Researcher: The target is the VWFC domain of Bombyx mori hemocytin.

Target sequence: VACRDGDKIYQEVQVWTTPDPCTNRTCRREDGQLSVGRTVEHCERQCRRGWTYSPPAADHCCGRCV

Starting binder: NIHRLIGEAFLKKLGKEDKLLKEALQKAVAAGDSKQIIAYKQLIRQTFPKLFEEMRKEFPKEFKGMTENQMKNAILNYTVETLRLLNQ

Co-folded model of the target and the binder:
Amino acid sequence: VACRDGDKIYQEVQVWTTPDPCTNRTCRREDGQLSVGRTVEHCERQCRRGWTYSPPAADHCCGRCV
Amino acid sequence: NIHRLIGEAFLKKLGKEDKLLKEALQKAVAAGDSKQIIAYKQLIRQTFPKLFEEMRKEFPKEFKGMTENQMKNAILNYTVETLRLLNQ
Repeated sequence: VACRDGDKIYQEVQVWTTPDPCTNRTCRREDGQLSVGRTVEHCERQCRRGWTYSPPAADHCCGRCV
Repeated sequence: NIHRLIGEAFLKKLGKEDKLLKEALQKAVAAGDSKQIIAYKQLIRQTFPKLFEEMRKEFPKEFKGMTENQMKNAILNYTVETLRLLNQ
């Protein structure tokens, strides 16, 4: 009734980080069984006129318009 | 407030599809956990593309001229905004 990732235990619908700031893991139920899945952050890079995209910090996946 | 109407509509759809995921997002928002909020938004986006198409049909004027990515981001942001208001 839980997901295992290494020596840690996670409950259904929990999400946790990985060394890749764009990828998170999640505990999801598929076909009645819990398994570790992943999510990938998608970044919007288009900024409104007059704004410049500033690249992300090392611990973030997406940048900001400034 | 149209942002609240949109957020409430999406929360209703999400709760019908996956109540546990809705509650997890609500908990992350209540805790102010920015990384968790981002992760749950991406999970919802990945898991339920049909819900976003339903939202476009319900609010056609509000999303007119938006790309799919812009619309999905707006809906998720309005949803988080709505959850913050409900937690007050």

Modeller: All structures and outcomes here are computed predictions, not measurements.

Researcher: The first trial changes the binder's L to E at position 5, L to K at 20, E to K at 23 and K to E at 64. Only L20 has a steady contact, with target E12. How does this change affinity?

Modeller: It probably leaves predicted affinity unchanged, so the starting binder remains our reference. K20 forms a salt bridge with target E12 and touches V13, while binder I38 and Q42 lose contact with target E41. The gains and losses may cancel.

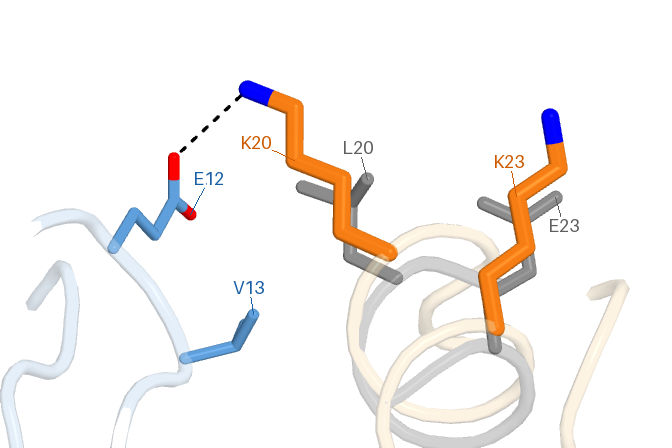
L to K at 20 and E to K at 23 are shown with target E12 and V13, with old side chains gray, new ones orange and target residues blue. Here and below, any dashes link polar atoms that lie close in one sampled model; the discussion ignores those that don't recur across predictions.

Researcher: Binder Q42, in helix 3, rests against target E41. Does Q to T at position 42 make a weaker binder?

Modeller: No, a stronger one is predicted, and it becomes the reference. T42 still meets E41, and binder K35 gains a salt bridge with target D59, although binder I38 and A39 lose contacts. Compact threonine may fit this spot more easily.

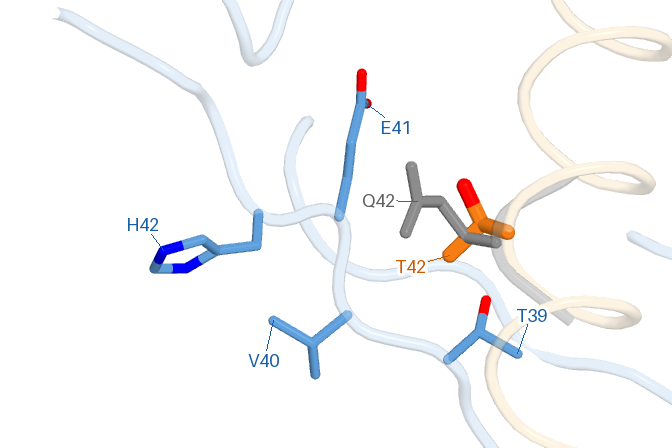
Q to T at 42 is shown beside target T39, V40, E41 and H42.

Researcher: With T42 against target E41, is T to K at position 42 worth synthesizing for tighter binding?

Modeller: No, it is predicted to bind far worse, with no reliable placement on the target. Lysine might seem a natural partner for glutamate, but its length or charge may be hard to accommodate here.

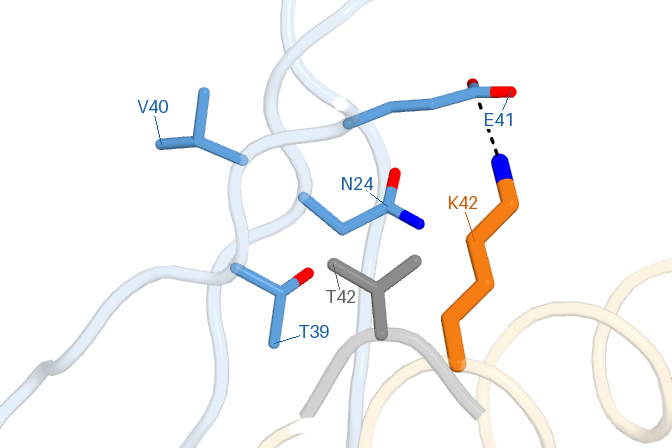
T to K at 42 is shown with target N24, T39, V40 and E41.

Researcher: Binder Q46 hydrogen-bonds to the target backbone at R38 and touches T39. Is Q to E at position 46 likely to make the binder stickier?

Modeller: No, modelled binding is about the same, and the reference stays. E46 keeps target T39, bonds to the V40 backbone and pairs with R28. Binder D18 and L43 lose R28, so one salt bridge may simply replace another.

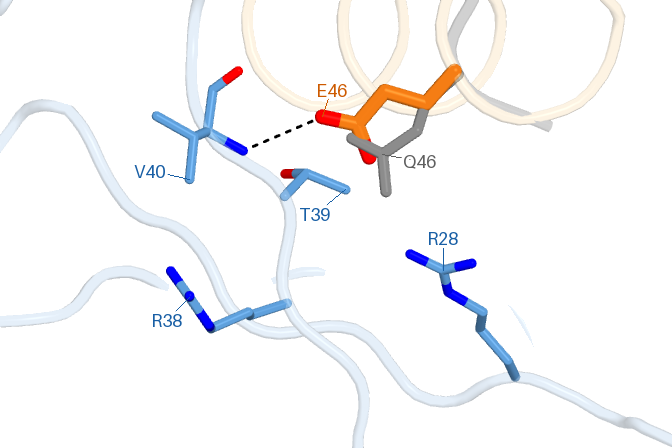
Q to E at 46 is shown with target R28, R38, T39 and V40.

Researcher: Next come E to K at position 8, L to K at 20, K to R at 41 and T to Q at 42. Only L20 and T42 steadily touch the target, at E12 and E41. What is the consequence for binding?

Modeller: Predicted binding becomes weaker. K20 pairs with target E12 and Q42 still meets E41, but binder K35 loses target D59. Undoing the helpful threonine is a plausible cause, though this trial doesn't isolate it.

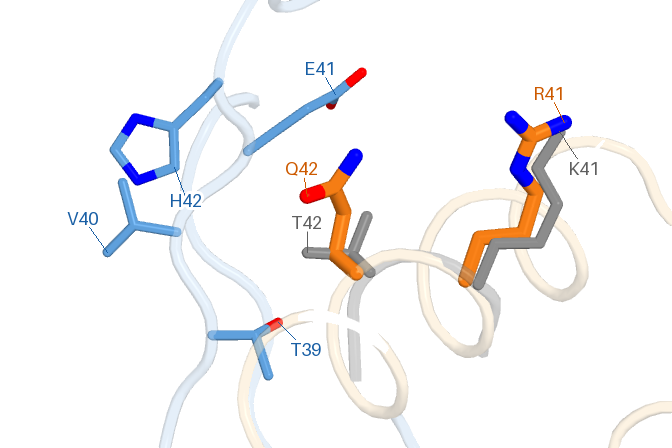
T to Q at 42 and K to R at 41 appear with target T39 through H42.

Researcher: Binder L20 touches target E12, and binder A24 touches target V13. Binder Q36 and Y40 hydrogen-bond to the target backbone at V15 and V13, respectively. How does affinity change with L to W at position 20, A to M at 24, Q to M at 36 and Y to L at 40?

Modeller: Predicted affinity falls sharply, and no trustworthy complex emerges. Methionine and leucine side chains cannot make those hydrogen bonds, which may release the target strand. The added bulk at 20 and 24 could also interfere.

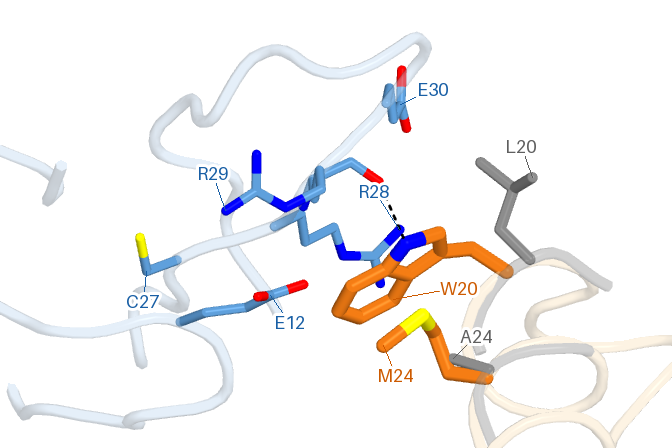
L to W at 20 and A to M at 24 appear with target E12 and C27 through E30, the old binder overlaid on the new pose.

Researcher: Consider D to Q at position 18, Q to Y at 36, Y to L at 40 and T to W at 47. D18 pairs with target R28, which T47 grazes, while Q36 and Y40 hold that strand. Is this a weaker binder?

Modeller: Yes, much weaker in the prediction, with no dependable binding position. Removing both aspartate's charge and the hydroxyl at 40 may be costly, but no single mutation can be blamed.

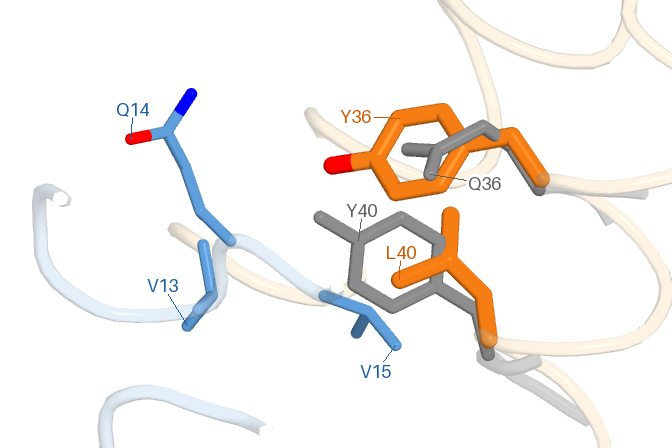
Y to L at 40 and Q to Y at 36 appear with target V13, Q14 and V15.

Researcher: Binder Q46 reaches target R38 and T39. Is Q to T at position 46 worth making for tighter binding?

Modeller: No, it is expected to bind worse. T46 loses the backbone bond and only brushes target T39, while binder D18 and L43 lose target R28. Since glutamate is tolerated, this position probably needs reach.

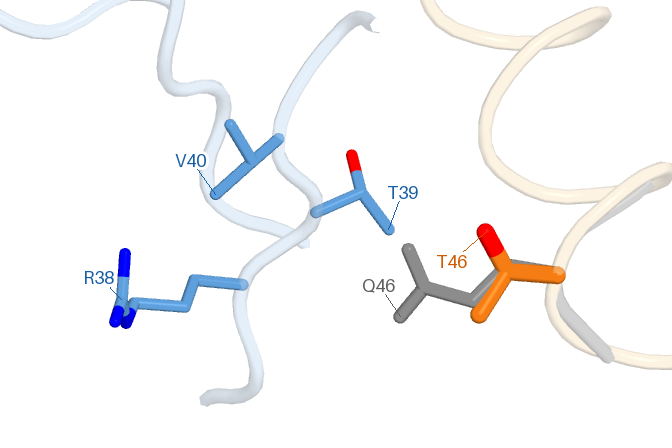
Q to T at 46 is shown with target R38, T39 and V40.

Researcher: Now take D to E at position 18, L to Q at 21, Y to W at 40 and Q to E at 46. On the target, D18 pairs with R28, L21 skims V13 and R28, Y40 holds V13 and V15, and Q46 meets R38 and T39. Is this likely stickier?

Modeller: No, it is predicted to be far less sticky, and its contacts are too uncertain to read. E46 alone is tolerated, so suspicion falls on the others or the combination. Tryptophan, for instance, may fail to reproduce tyrosine's backbone bond.

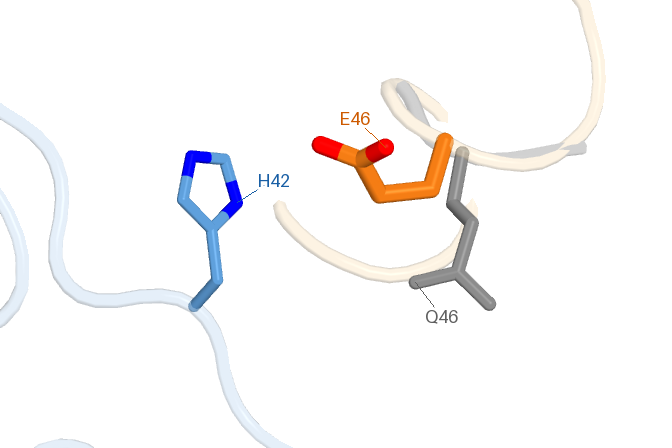
Q to E at 46 appears with target H42, the old binder overlaid on the new pose.

Researcher: Binder A39 sits against target V15. What consequence does A to L at position 39 have?

Modeller: Computed binding becomes stronger, and this is the new reference. L39 spans target V15, W16, T17 and N24. The larger hydrophobic side chain probably fills space alanine leaves open, outweighing lost contacts with target E12, R28 and D59.

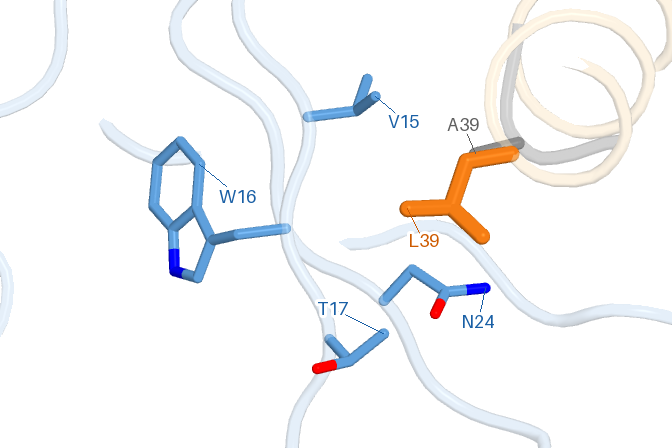
A to L at 39 is shown with target V15, W16, T17 and N24.

Researcher: Binder L20 now only grazes target E12 and V13, and binder A31 has no steady partner. Q36 bonds to target V15, and T42 touches target E41. How does affinity respond to L to K at position 20, A to S at 31, Q to G at 36 and T to Q at 42?

Modeller: It is predicted to drop steeply, leaving no credible bound arrangement. Glycine removes the hydrogen-bonding side chain and may loosen helix 3, and losing threonine may add to the cost.

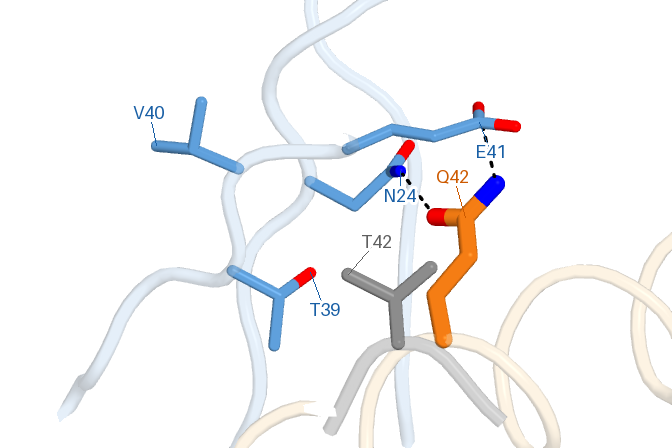
T to Q at 42 is shown with target N24, T39, V40 and E41.

Researcher: What about G to S at position 15, Q to L at 36, L to M at 39 and T to Q at 42? Binder G15 has no steady contact, while the others meet the target's V15 backbone, W16 patch and E41, respectively. Is binding weaker?

Modeller: Yes, it is predicted to be weaker. M39 keeps leucine's partners and Q42 keeps target E41, but L36 merely brushes target V15. The lost backbone bond or threonine may be responsible, despite a new bond from binder T47 to target R28.

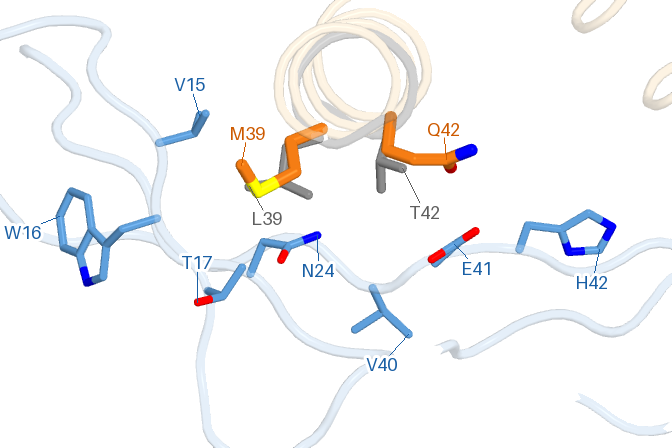
L to M at 39 and T to Q at 42 appear with target residues including V15, W16, N24 and E41.

Researcher: Binder D18 has no steady contact in this reference. Is D to E at position 18 worth synthesizing?

Modeller: Probably not, as predicted binding looks unchanged, and the reference stays. E18 forms a salt bridge with target R28 but also approaches target E12, so repulsion may offset attraction.

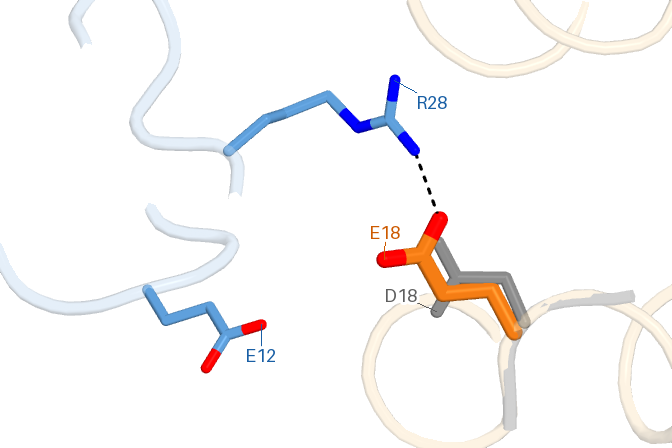
D to E at 18 is shown with target E12 and R28.

Researcher: Try E to K at position 23, L to A at 39, Q to S at 46 and A to M at 74. Binder E23 and A74 lack steady contacts, L39 covers the target's W16 patch, and Q46 bonds to its backbone at R38 and V40. Is this likely stickier?

Modeller: No, the prediction is less sticky. A39 loses target W16 and T17, while S46 loses the backbone bonds and hardly reaches target T39. Both shortenings probably hurt, consistent with the single mutations at these positions.

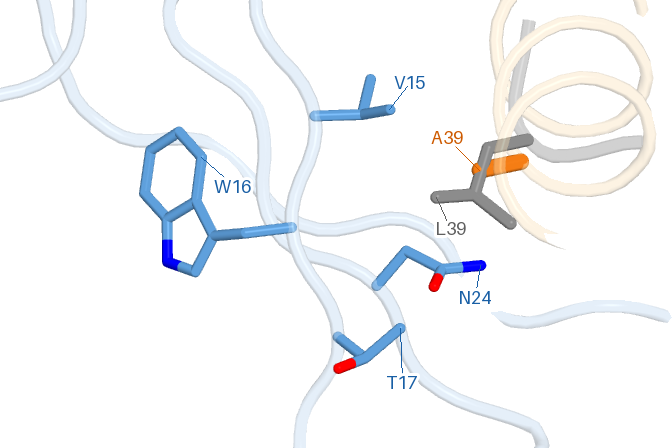
L to A at 39 is shown with target V15, W16, T17 and N24.

Researcher: Take L to K at position 20, L to F at 25, R to W at 45 and K to E at 64. L20 lightly touches target E12 and V13, and the rest have no steady partners. What happens to binding?

Modeller: Modelled binding becomes stronger, making this the reference. K20 pairs with target E12 and W45 lies against target H42, while F25 and E64 make no steady contact. K20 and E64 also occur in the neutral first trial, so tryptophan's broad ring is a plausible contributor, but nothing isolates it.

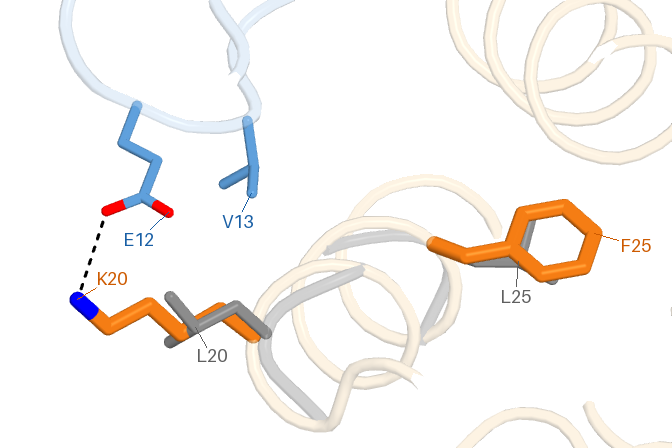
L to K at 20 and L to F at 25 appear with target E12 and V13.

Researcher: Which design is best overall?

Modeller: This one, carrying K20, F25, L39, T42, W45 and E64. It is predicted to bind far better than the start, with moderate confidence in its interface.

Final sequence: NIHRLIGEAFLKKLGKEDKKLKEAFQKAVAAGDSKQIILYKTLIWQTFPKLFEEMRKEFPKEFEGMTENQMKNAILNYTVETLRLLNQ

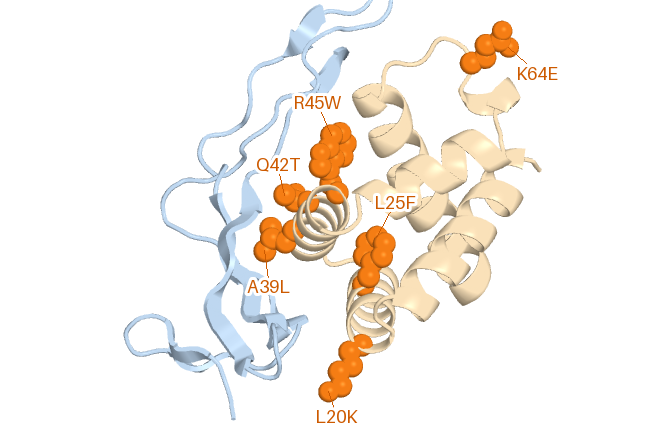
The final complex shows the target in pale blue, the binder in pale orange and the changed side chains as orange spheres.

Researcher: What does this target want from a binder?

Modeller: The predictions favor helix 3 lying against the target's strands. Single mutations support a larger hydrophobic residue, leucine, at binder position 39, compact threonine at 42, and a long polar side chain at 46 that reaches the target backbone. Combined mutations suggest keeping Q36 and Y40 for their backbone bonds.

Less certain are an aromatic at 45 against target H42, a positive residue at 20 near target E12, and an acidic one at 18 near target R28. Binder A24 and L43 add nonpolar contacts, though neither is tested alone. The predictions disfavor lysine at 42, short side chains at 39 or 46, and combinations that replace Q36 or Y40. A new salt bridge does not by itself ensure stronger predicted binding.